# Mutating a minibinder against a DUF3775 domain-containing protein

The target is a DUF3775 domain-containing protein from Rhodobacterales.

Target sequence: MKELTIPPDALRLLLEQLRSVEVPVESDDGGNDLRRNELQTEIEGLDRDQQHELVALLWIGRGDYQEVDWDEAKALAEERHVGPTFEYLASHPQAADHIAAGLEEIGHEHLLLDGEY

Starting binder sequence: QRWPALTREQARAYERFRLLSLPFERRYREARKALVAAGVSPEERRRVYARLAEEYRRVMLEEFGEELGELHLARAWMMREEGGLAAQ

Computed backbone of the complex, before any changes:
């Protein structure tokens, strides 16, 4: 199983937050801006390696790689990290869906379930 | 780069669009993996991807109509440059 260090609860929250900010709605009275600020805070609370995991999952889930290569995707995310991860993720259509698909591709789809405890 | 704000009705329709898109995106990823493993040339792979993207577009326009379907398709990674392959 490929290594993933983002805590599962944090990951589930981030995906919910990404979905909530993806589409601005008219007459939202600044609600989208508030939700974006909350998402930014959550992403910035992750360490660098965890932020790179999110970007790598996005790329894998979009199908950007010829085969699923988790370590290479993470290394590339580190290499290409030039701006805020929040801005990068928030700018991608369906980012939450693609990150979820990336989890499936690397064998971690079970983390999105409200699991046993 | 940011998409325009949607009405509440359009936002509800987007949620349906998103869910309907997931099977097509899975088919794309599975096709890509299979074609790469089989050693299919990049040009032949692109023809397969284009066919999938065209089917995806047809289904979405049929389901949502031209106006709403085009709005959501313009956002979707499958209809953006090479189905998201050029994101660097």
């Amino acid at each position: 199983m490929k290594e993933l260090t983002i805590p599962p609860d944090a990951l589930r929250l981030l995906l919910e937050q990404l979905r909530s900010v993806e589409v601005p709605v008219e007459s939202d009275d600044g609600g989208n801006d508030l939700r974006r600020n909350e998402l930014q805070t959550e992403i910035e609370g992750l360490d660098r390696d965890q932020q790179h995991e999110l970007v790598a999952l996005l790329w894998i889930g979009r199908g950007d790689y010829q085969e699923v290569d988790w370590d290479e995707a993470k290394a590339l995310a580190e290499e290409r990290h030039v701006g805020p991860t929040f801005e990068y993720l928030a700018s991608h259509p369906q980012a939450a869906d693609h990150i979820a698909a990336g989890l499936e591709e690397i064998g971690h789809e079970h983390l999105l379930l409200d699991g046993e405890y | 780069q940011r998409w325009p704000a949607l009405t509440r009705e359009q936002a509800r329709a987007y949620e349906r669009f998103r869910l309907l898109s997931l099977p097509f995106e899975r088919r794309y990823r599975e096709a890509r993996k299979a074609l790469v493993a089989a050693g299919v040339s990049p040009e032949e792979r692109r023809r397969v991807y284009a066919r999938l993207a065209e089917e995806y577009r047809r289904v979405m326009l049929e389901e949502f109509g031209e106006e709403l379907g085009e709005l959501h398709l313009a956002r979707a990674w499958m209809m953006r440059e090479e189905g998201g392959l050029a994101a660097q």

All structures and binding effects described here are predicted by computation, and none has been measured in a laboratory.

## 1. R26H and R29H

With R26H and R29H together, the modelled interface deteriorates sharply. Both positions lie in the binder's first helix, where Arg26 forms a salt bridge with target Glu104. Arg29 pairs with target Glu105, packs against Gly61 and Gly63, and hydrogen bonds to the Gly61 backbone.

The variant has no reliable bound pose. Histidine is shorter than arginine and mostly uncharged at neutral pH, so it probably serves these glutamates poorly, though the two effects cannot be separated here.

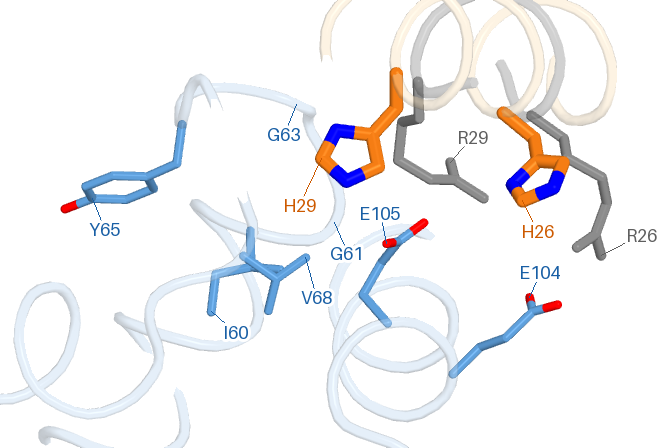
R26H and R29H on the earlier design's pose, with old side chains in gray, new ones in orange and target residues, including Gly61, Gly63, Glu104 and Glu105, in blue. Here and below, any dashes link polar atoms that lie close in one sampled model; some don't hold up in repeat predictions, and the text doesn't count them.

## 2. R26Q

R26Q on its own makes the modelled interface deteriorate severely. Glutamine can donate hydrogen bonds but has no charge to replace the salt bridge to target Glu104, and no dependable pose emerges. A long, positive side chain appears to matter here.

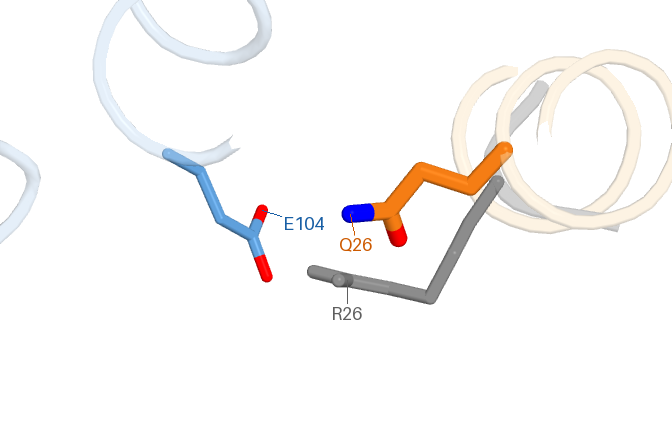
R26Q laid onto the earlier design's pose, with target Glu104.

## 3. R18A

R18A also brings a large deterioration of the modelled interface. In the baseline, Arg18 of the first helix packs against target Asp97 and forms a salt bridge with it, while sitting near the like-charged target Arg19. Alanine removes both attraction and repulsion, and the binder's placement becomes uncertain. The Asp97 contact seems to outweigh any cost of being near Arg19.

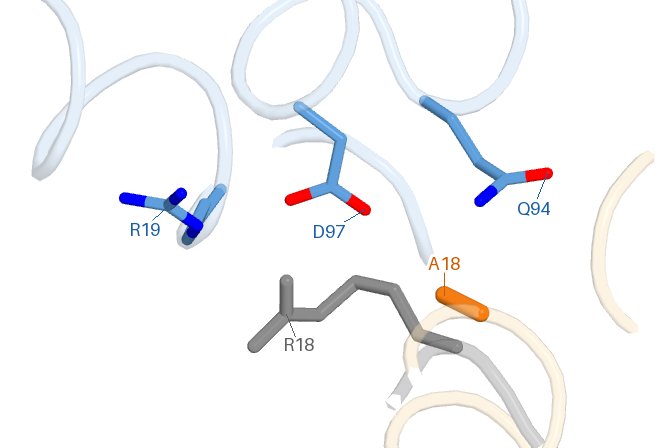
R18A on the earlier design's pose, with target Arg19, Gln94 and Asp97.

## 4. A76S

The modelled interface improves with A76S. This binder loop position only grazes target Gln94, whether as alanine or serine. Next door, however, binder Trp77 gains a hydrogen bond to the backbone of target Arg62 and a backbone hydrogen bond to Gln94, while binder Ser21 loses its bond to Gln94.

Serine may help indirectly, by favoring a loop shape that seats the tryptophan better. A76S joins the baseline.

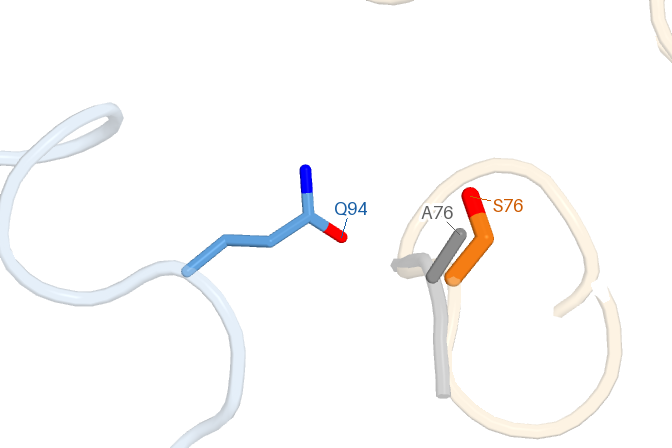
A76S shown with target Gln94.

## 5. R18A and R75A

Combining R18A with R75A causes the modelled interface to deteriorate heavily. Besides the salt bridge to target Asp97, this removes the hydrogen bond from Arg75, in the binder's third helix, to the backbone of target Glu22. No trustworthy pose remains. R18A was already very damaging alone, so this says little about position 75.

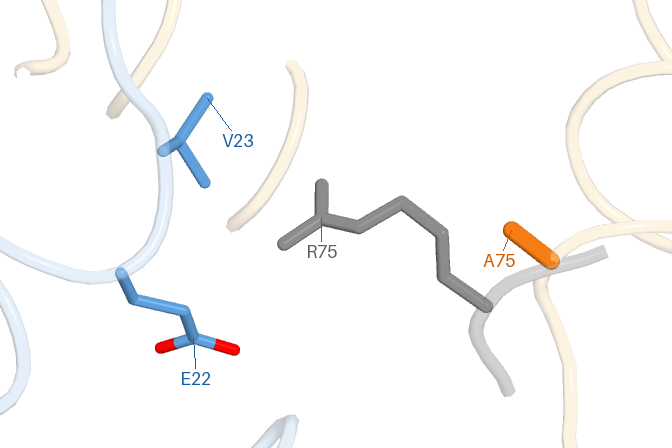
R75A placed on the earlier design's pose, with target Glu22 and Val23.

## 6. P4L and R75M

Under P4L and R75M, the modelled interface deteriorates substantially. Binder loop position 4 has only marginal contact with target Pro24 before and after. Met75 cannot make arginine's hydrogen bond to the target Glu22 backbone and merely brushes Val23 and Pro93.

New contacts from binder Trp3 to target Pro24 and binder Arg8 to target Asp28 do not compensate. The lost hydrogen bond could be responsible, but so could a loop loosened by removing proline.

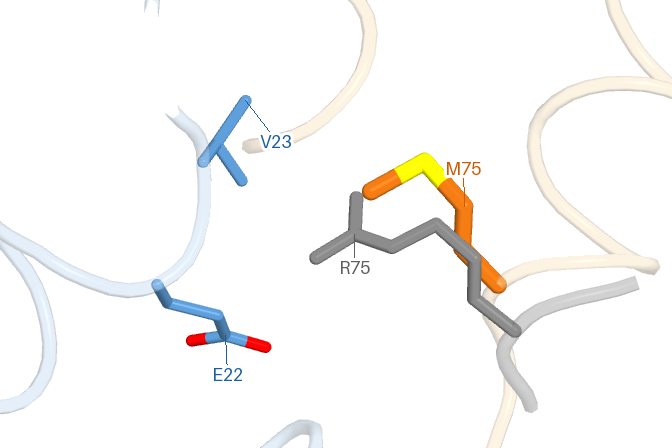
R75M with target Glu22 and Val23.

## 7. R29K

R29K preserves the charge, yet the modelled interface deteriorates. Lys29 keeps the hydrogen bond to the target Gly61 backbone and packs against Arg62 and Gly63, but loses the salt bridge to Glu105. The binder's Arg26 and Lys33 also lose their salt bridges to target Glu104 and Glu105, and its Leu22 comes off Asp97.

Arginine's longer, branched end can apparently reach the glycine backbone and the glutamate at once. Without it, the helix may shift.

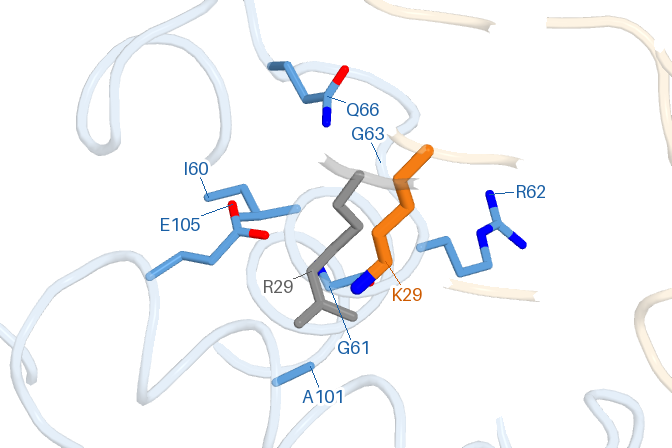
R29K among target residues including Gly61, Arg62, Gly63 and Glu105.

## 8. R26N and W77E

The pair R26N and W77E makes the modelled interface deteriorate by a wide margin. Asn26 has no lasting contact with the target, so the Glu104 salt bridge is gone. Glu77 forms a salt bridge with target Arg62 and keeps contact with Gln94 and His98, but gives up tryptophan's packing on Arg62 and the hydrogen bond to its backbone.

Given the R26Q result, position 26 could account for the decline, leaving the effect of W77E unresolved.

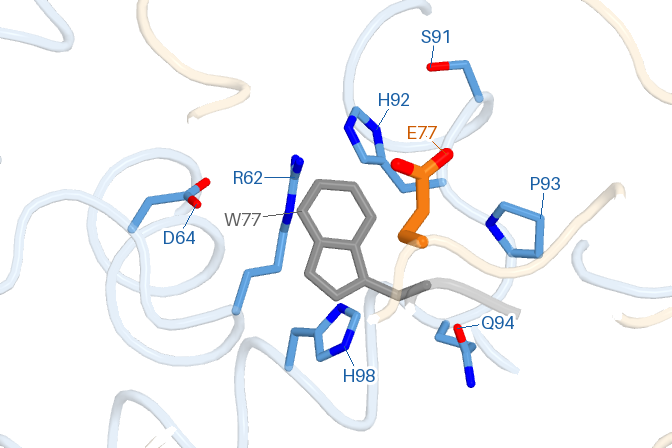
W77E with surrounding target residues, including Arg62, Gln94 and His98.

## 9. R8K

R8K leaves the modelled interface essentially unchanged. Arg8, in the binder's first helix, packs against target Val25, which lysine touches only lightly. Binder Arg2 meanwhile gains a hydrogen bond to target Asn32. Arg8 has no salt bridge to lose in the baseline, which may explain the tolerance. The mutation is not kept.

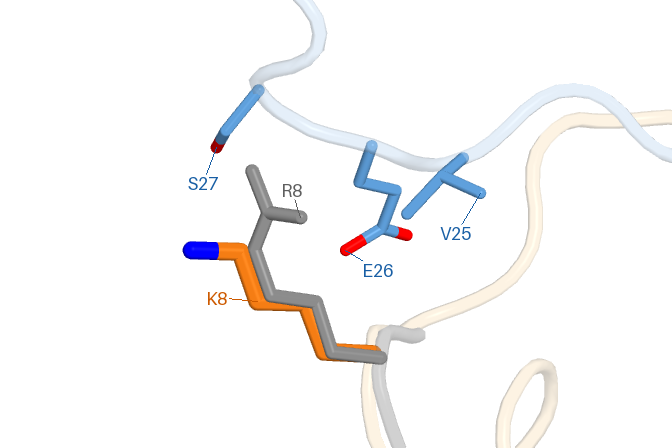
R8K with target Val25, Glu26 and Ser27.

## 10. L6N and R29M

A steep deterioration of the modelled interface follows L6N and R29M. Binder loop residue Leu6 packs against target Val23 and makes backbone hydrogen bonds with Pro24 and Glu26. Asparagine is a poor partner for valine, and methionine at 29 can supply neither the Glu105 salt bridge nor the side-chain hydrogen bond to target Gly61. No convincing pose is found, and either mutation could be the cause.

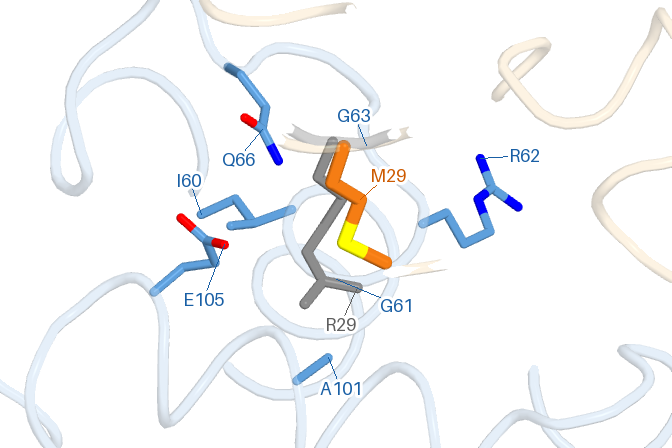
R29M on the earlier design's pose, with target residues including Gly61, Gly63 and Glu105.

## 11. M78L

M78L improves the modelled interface. Neither side chain at this binder loop position makes sustained contact with the target. Elsewhere, binder Arg29 and Arg32 gain hydrogen bonds to target Gln66, the former through its backbone, while binder Arg75 loses its bond to the Glu22 backbone.

Local contacts do not explain the gain, though leucine might steady the loop beside Trp77. The baseline now carries A76S and M78L.

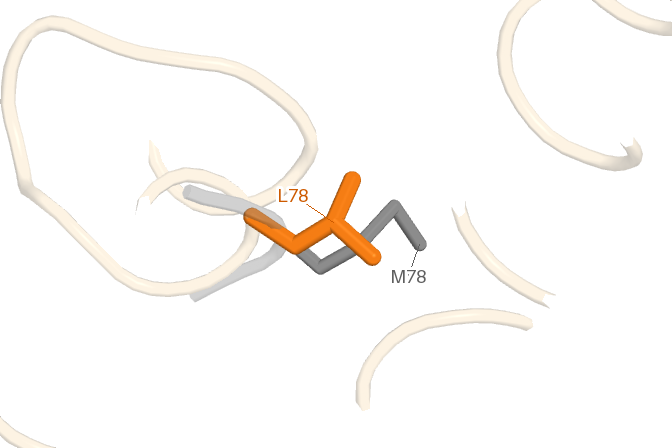
M78L, with no target residue near enough to be drawn.

## 12. Y28I

With Y28I, the modelled interface deteriorates. Tyr28, in the binder's first helix, skims target Arg62 and Gly63, and isoleucine loses even that. Three other binder contacts go too: Arg29 with target Gln66, Arg32 with Glu67 and Arg80 with Pro93. The tyrosine may help position its neighbors, and a β-branched residue is also less comfortable in a helix.

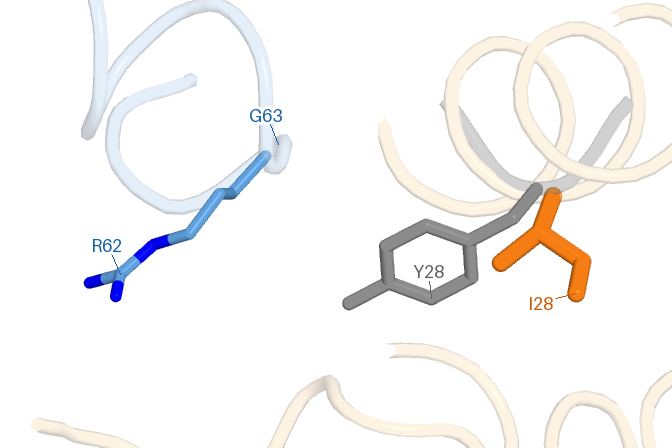
Y28I with target Arg62 and Gly63.

## 13. L6M and E25M

Introducing L6M and E25M improves the modelled interface. Met6 preserves leucine's packing on target Val23 and the backbone bonds to Pro24 and Glu26. In the first helix, Met25 gives up glutamate's hydrogen bonds to target Gln94 and His98, but packs against both Asp97 and His98. Binder Trp3 also settles against target Glu22 and Ser91 and hydrogen bonds to the Ala90 backbone, while the hydrogen bonds to Gln66 are lost.

Removing a negative charge near target Asp97 could help, as could the better-seated Trp3. Neither mutation is tested alone, and both enter the baseline.

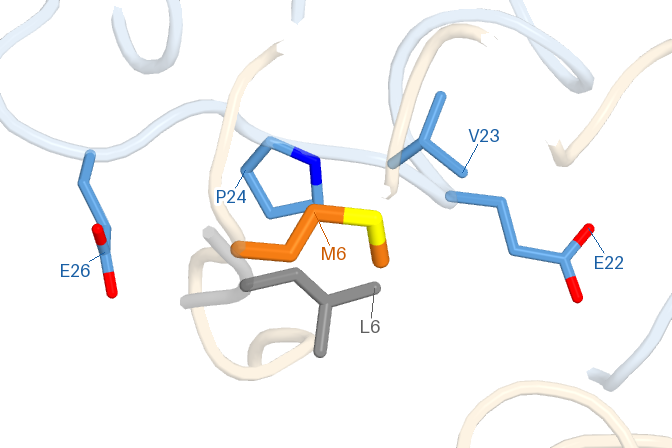
L6M with target Glu22, Val23, Pro24 and Glu26.

## 14. Y14L

The modelled interface deteriorates with Y14L. Tyr14, in the binder's first helix, hydrogen bonds to target Glu22 and packs against Val23. Leucine keeps only the packing, and binder Arg32 loses a salt bridge to target Asp64. Hydrophobic contact alone seems insufficient, and the ring's shape or polarity may matter.

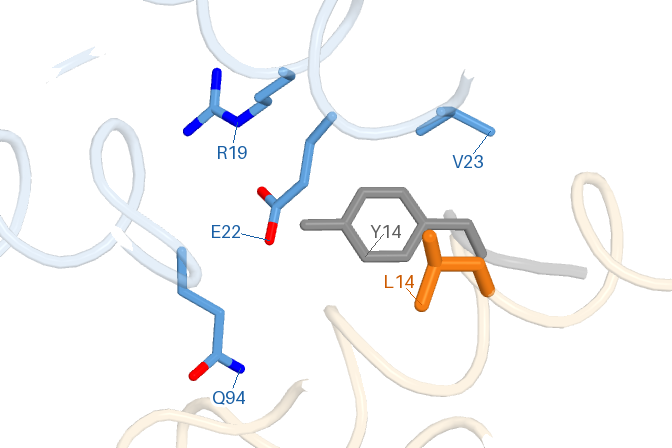
Y14L with target Arg19, Glu22, Val23 and Gln94.

## 15. Y14W and L78F

Y14W and L78F together make no appreciable difference to the modelled interface. Trp14 retains the hydrogen bond to target Glu22 and packs against Glu22, Val23 and Gln94. Phe78 loses leucine's faint contact with Gln94. The binder regains its hydrogen bonds to target Gln66 but loses the Asp64 salt bridge.

A larger ring appears to fit at 14, although the two mutations could offset each other. The baseline stays as it is.

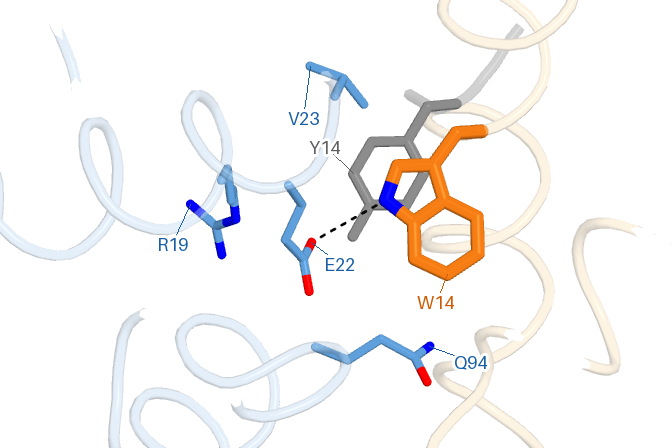
Y14W with target Arg19, Glu22, Val23 and Gln94.

## 16. Y14H

After Y14H, the modelled interface holds about level. His14 packs against target Val23 without hydrogen bonding to Glu22, and binder Met25 gains contact with target Gln94. Since histidine and leucine both lose that bond but only leucine does worse, a flat aromatic ring probably matters more than the bond itself. Tyr14 is retained.

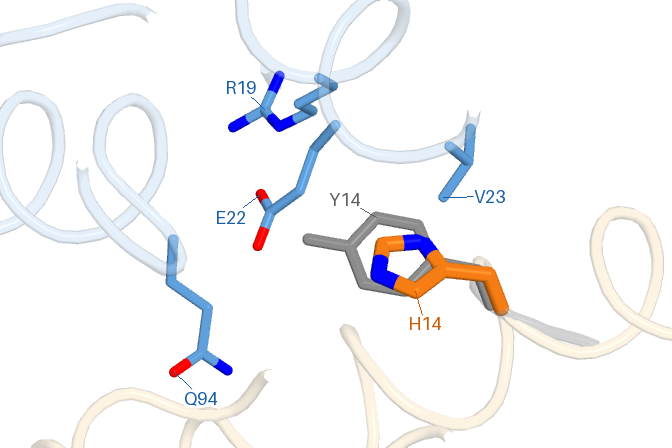
Y14H with target Arg19, Glu22, Val23 and Gln94.

## The best design and what the target wants

The best design is variant 13, carrying L6M, E25M, A76S and M78L. Its interface is confidently predicted and greatly improved over the start.

Final binder sequence: QRWPAMTREQARAYERFRLLSLPFMRRYREARKALVAAGVSPEERRRVYARLAEEYRRVMLEEFGEELGELHLARSWLMREEGGLAAQ

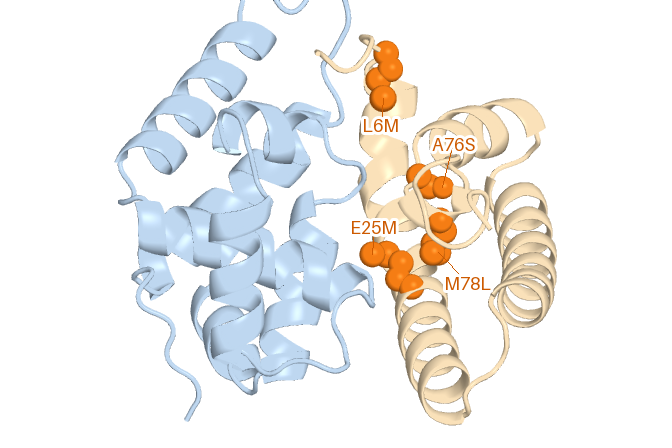
The final complex, with the target in pale blue, the binder in pale orange and side chains that differ from the start as orange spheres.

Above all, the predictions favor arginines at binder positions 18, 26 and 29, facing target Asp97, Glu104 and Glu105. Around them, they favor an aromatic ring at 14 and a hydrophobic residue at 6 against target Val23, with the backbone at 6 bonded to Pro24 and Glu26. Methionine at 25 suits target Asp97 and His98, though its benefit is seen only together with Met6.

Ser76 and Leu78 appear to help indirectly. They flank Trp77, which packs against target Arg62, His92, Pro93 and His98. Keeping Trp77 and Arg75 is the cautious choice, although neither is changed in isolation.

The predictions argue against neutral replacements for the three key arginines, lysine at 29, leucine at 14 and isoleucine at 28.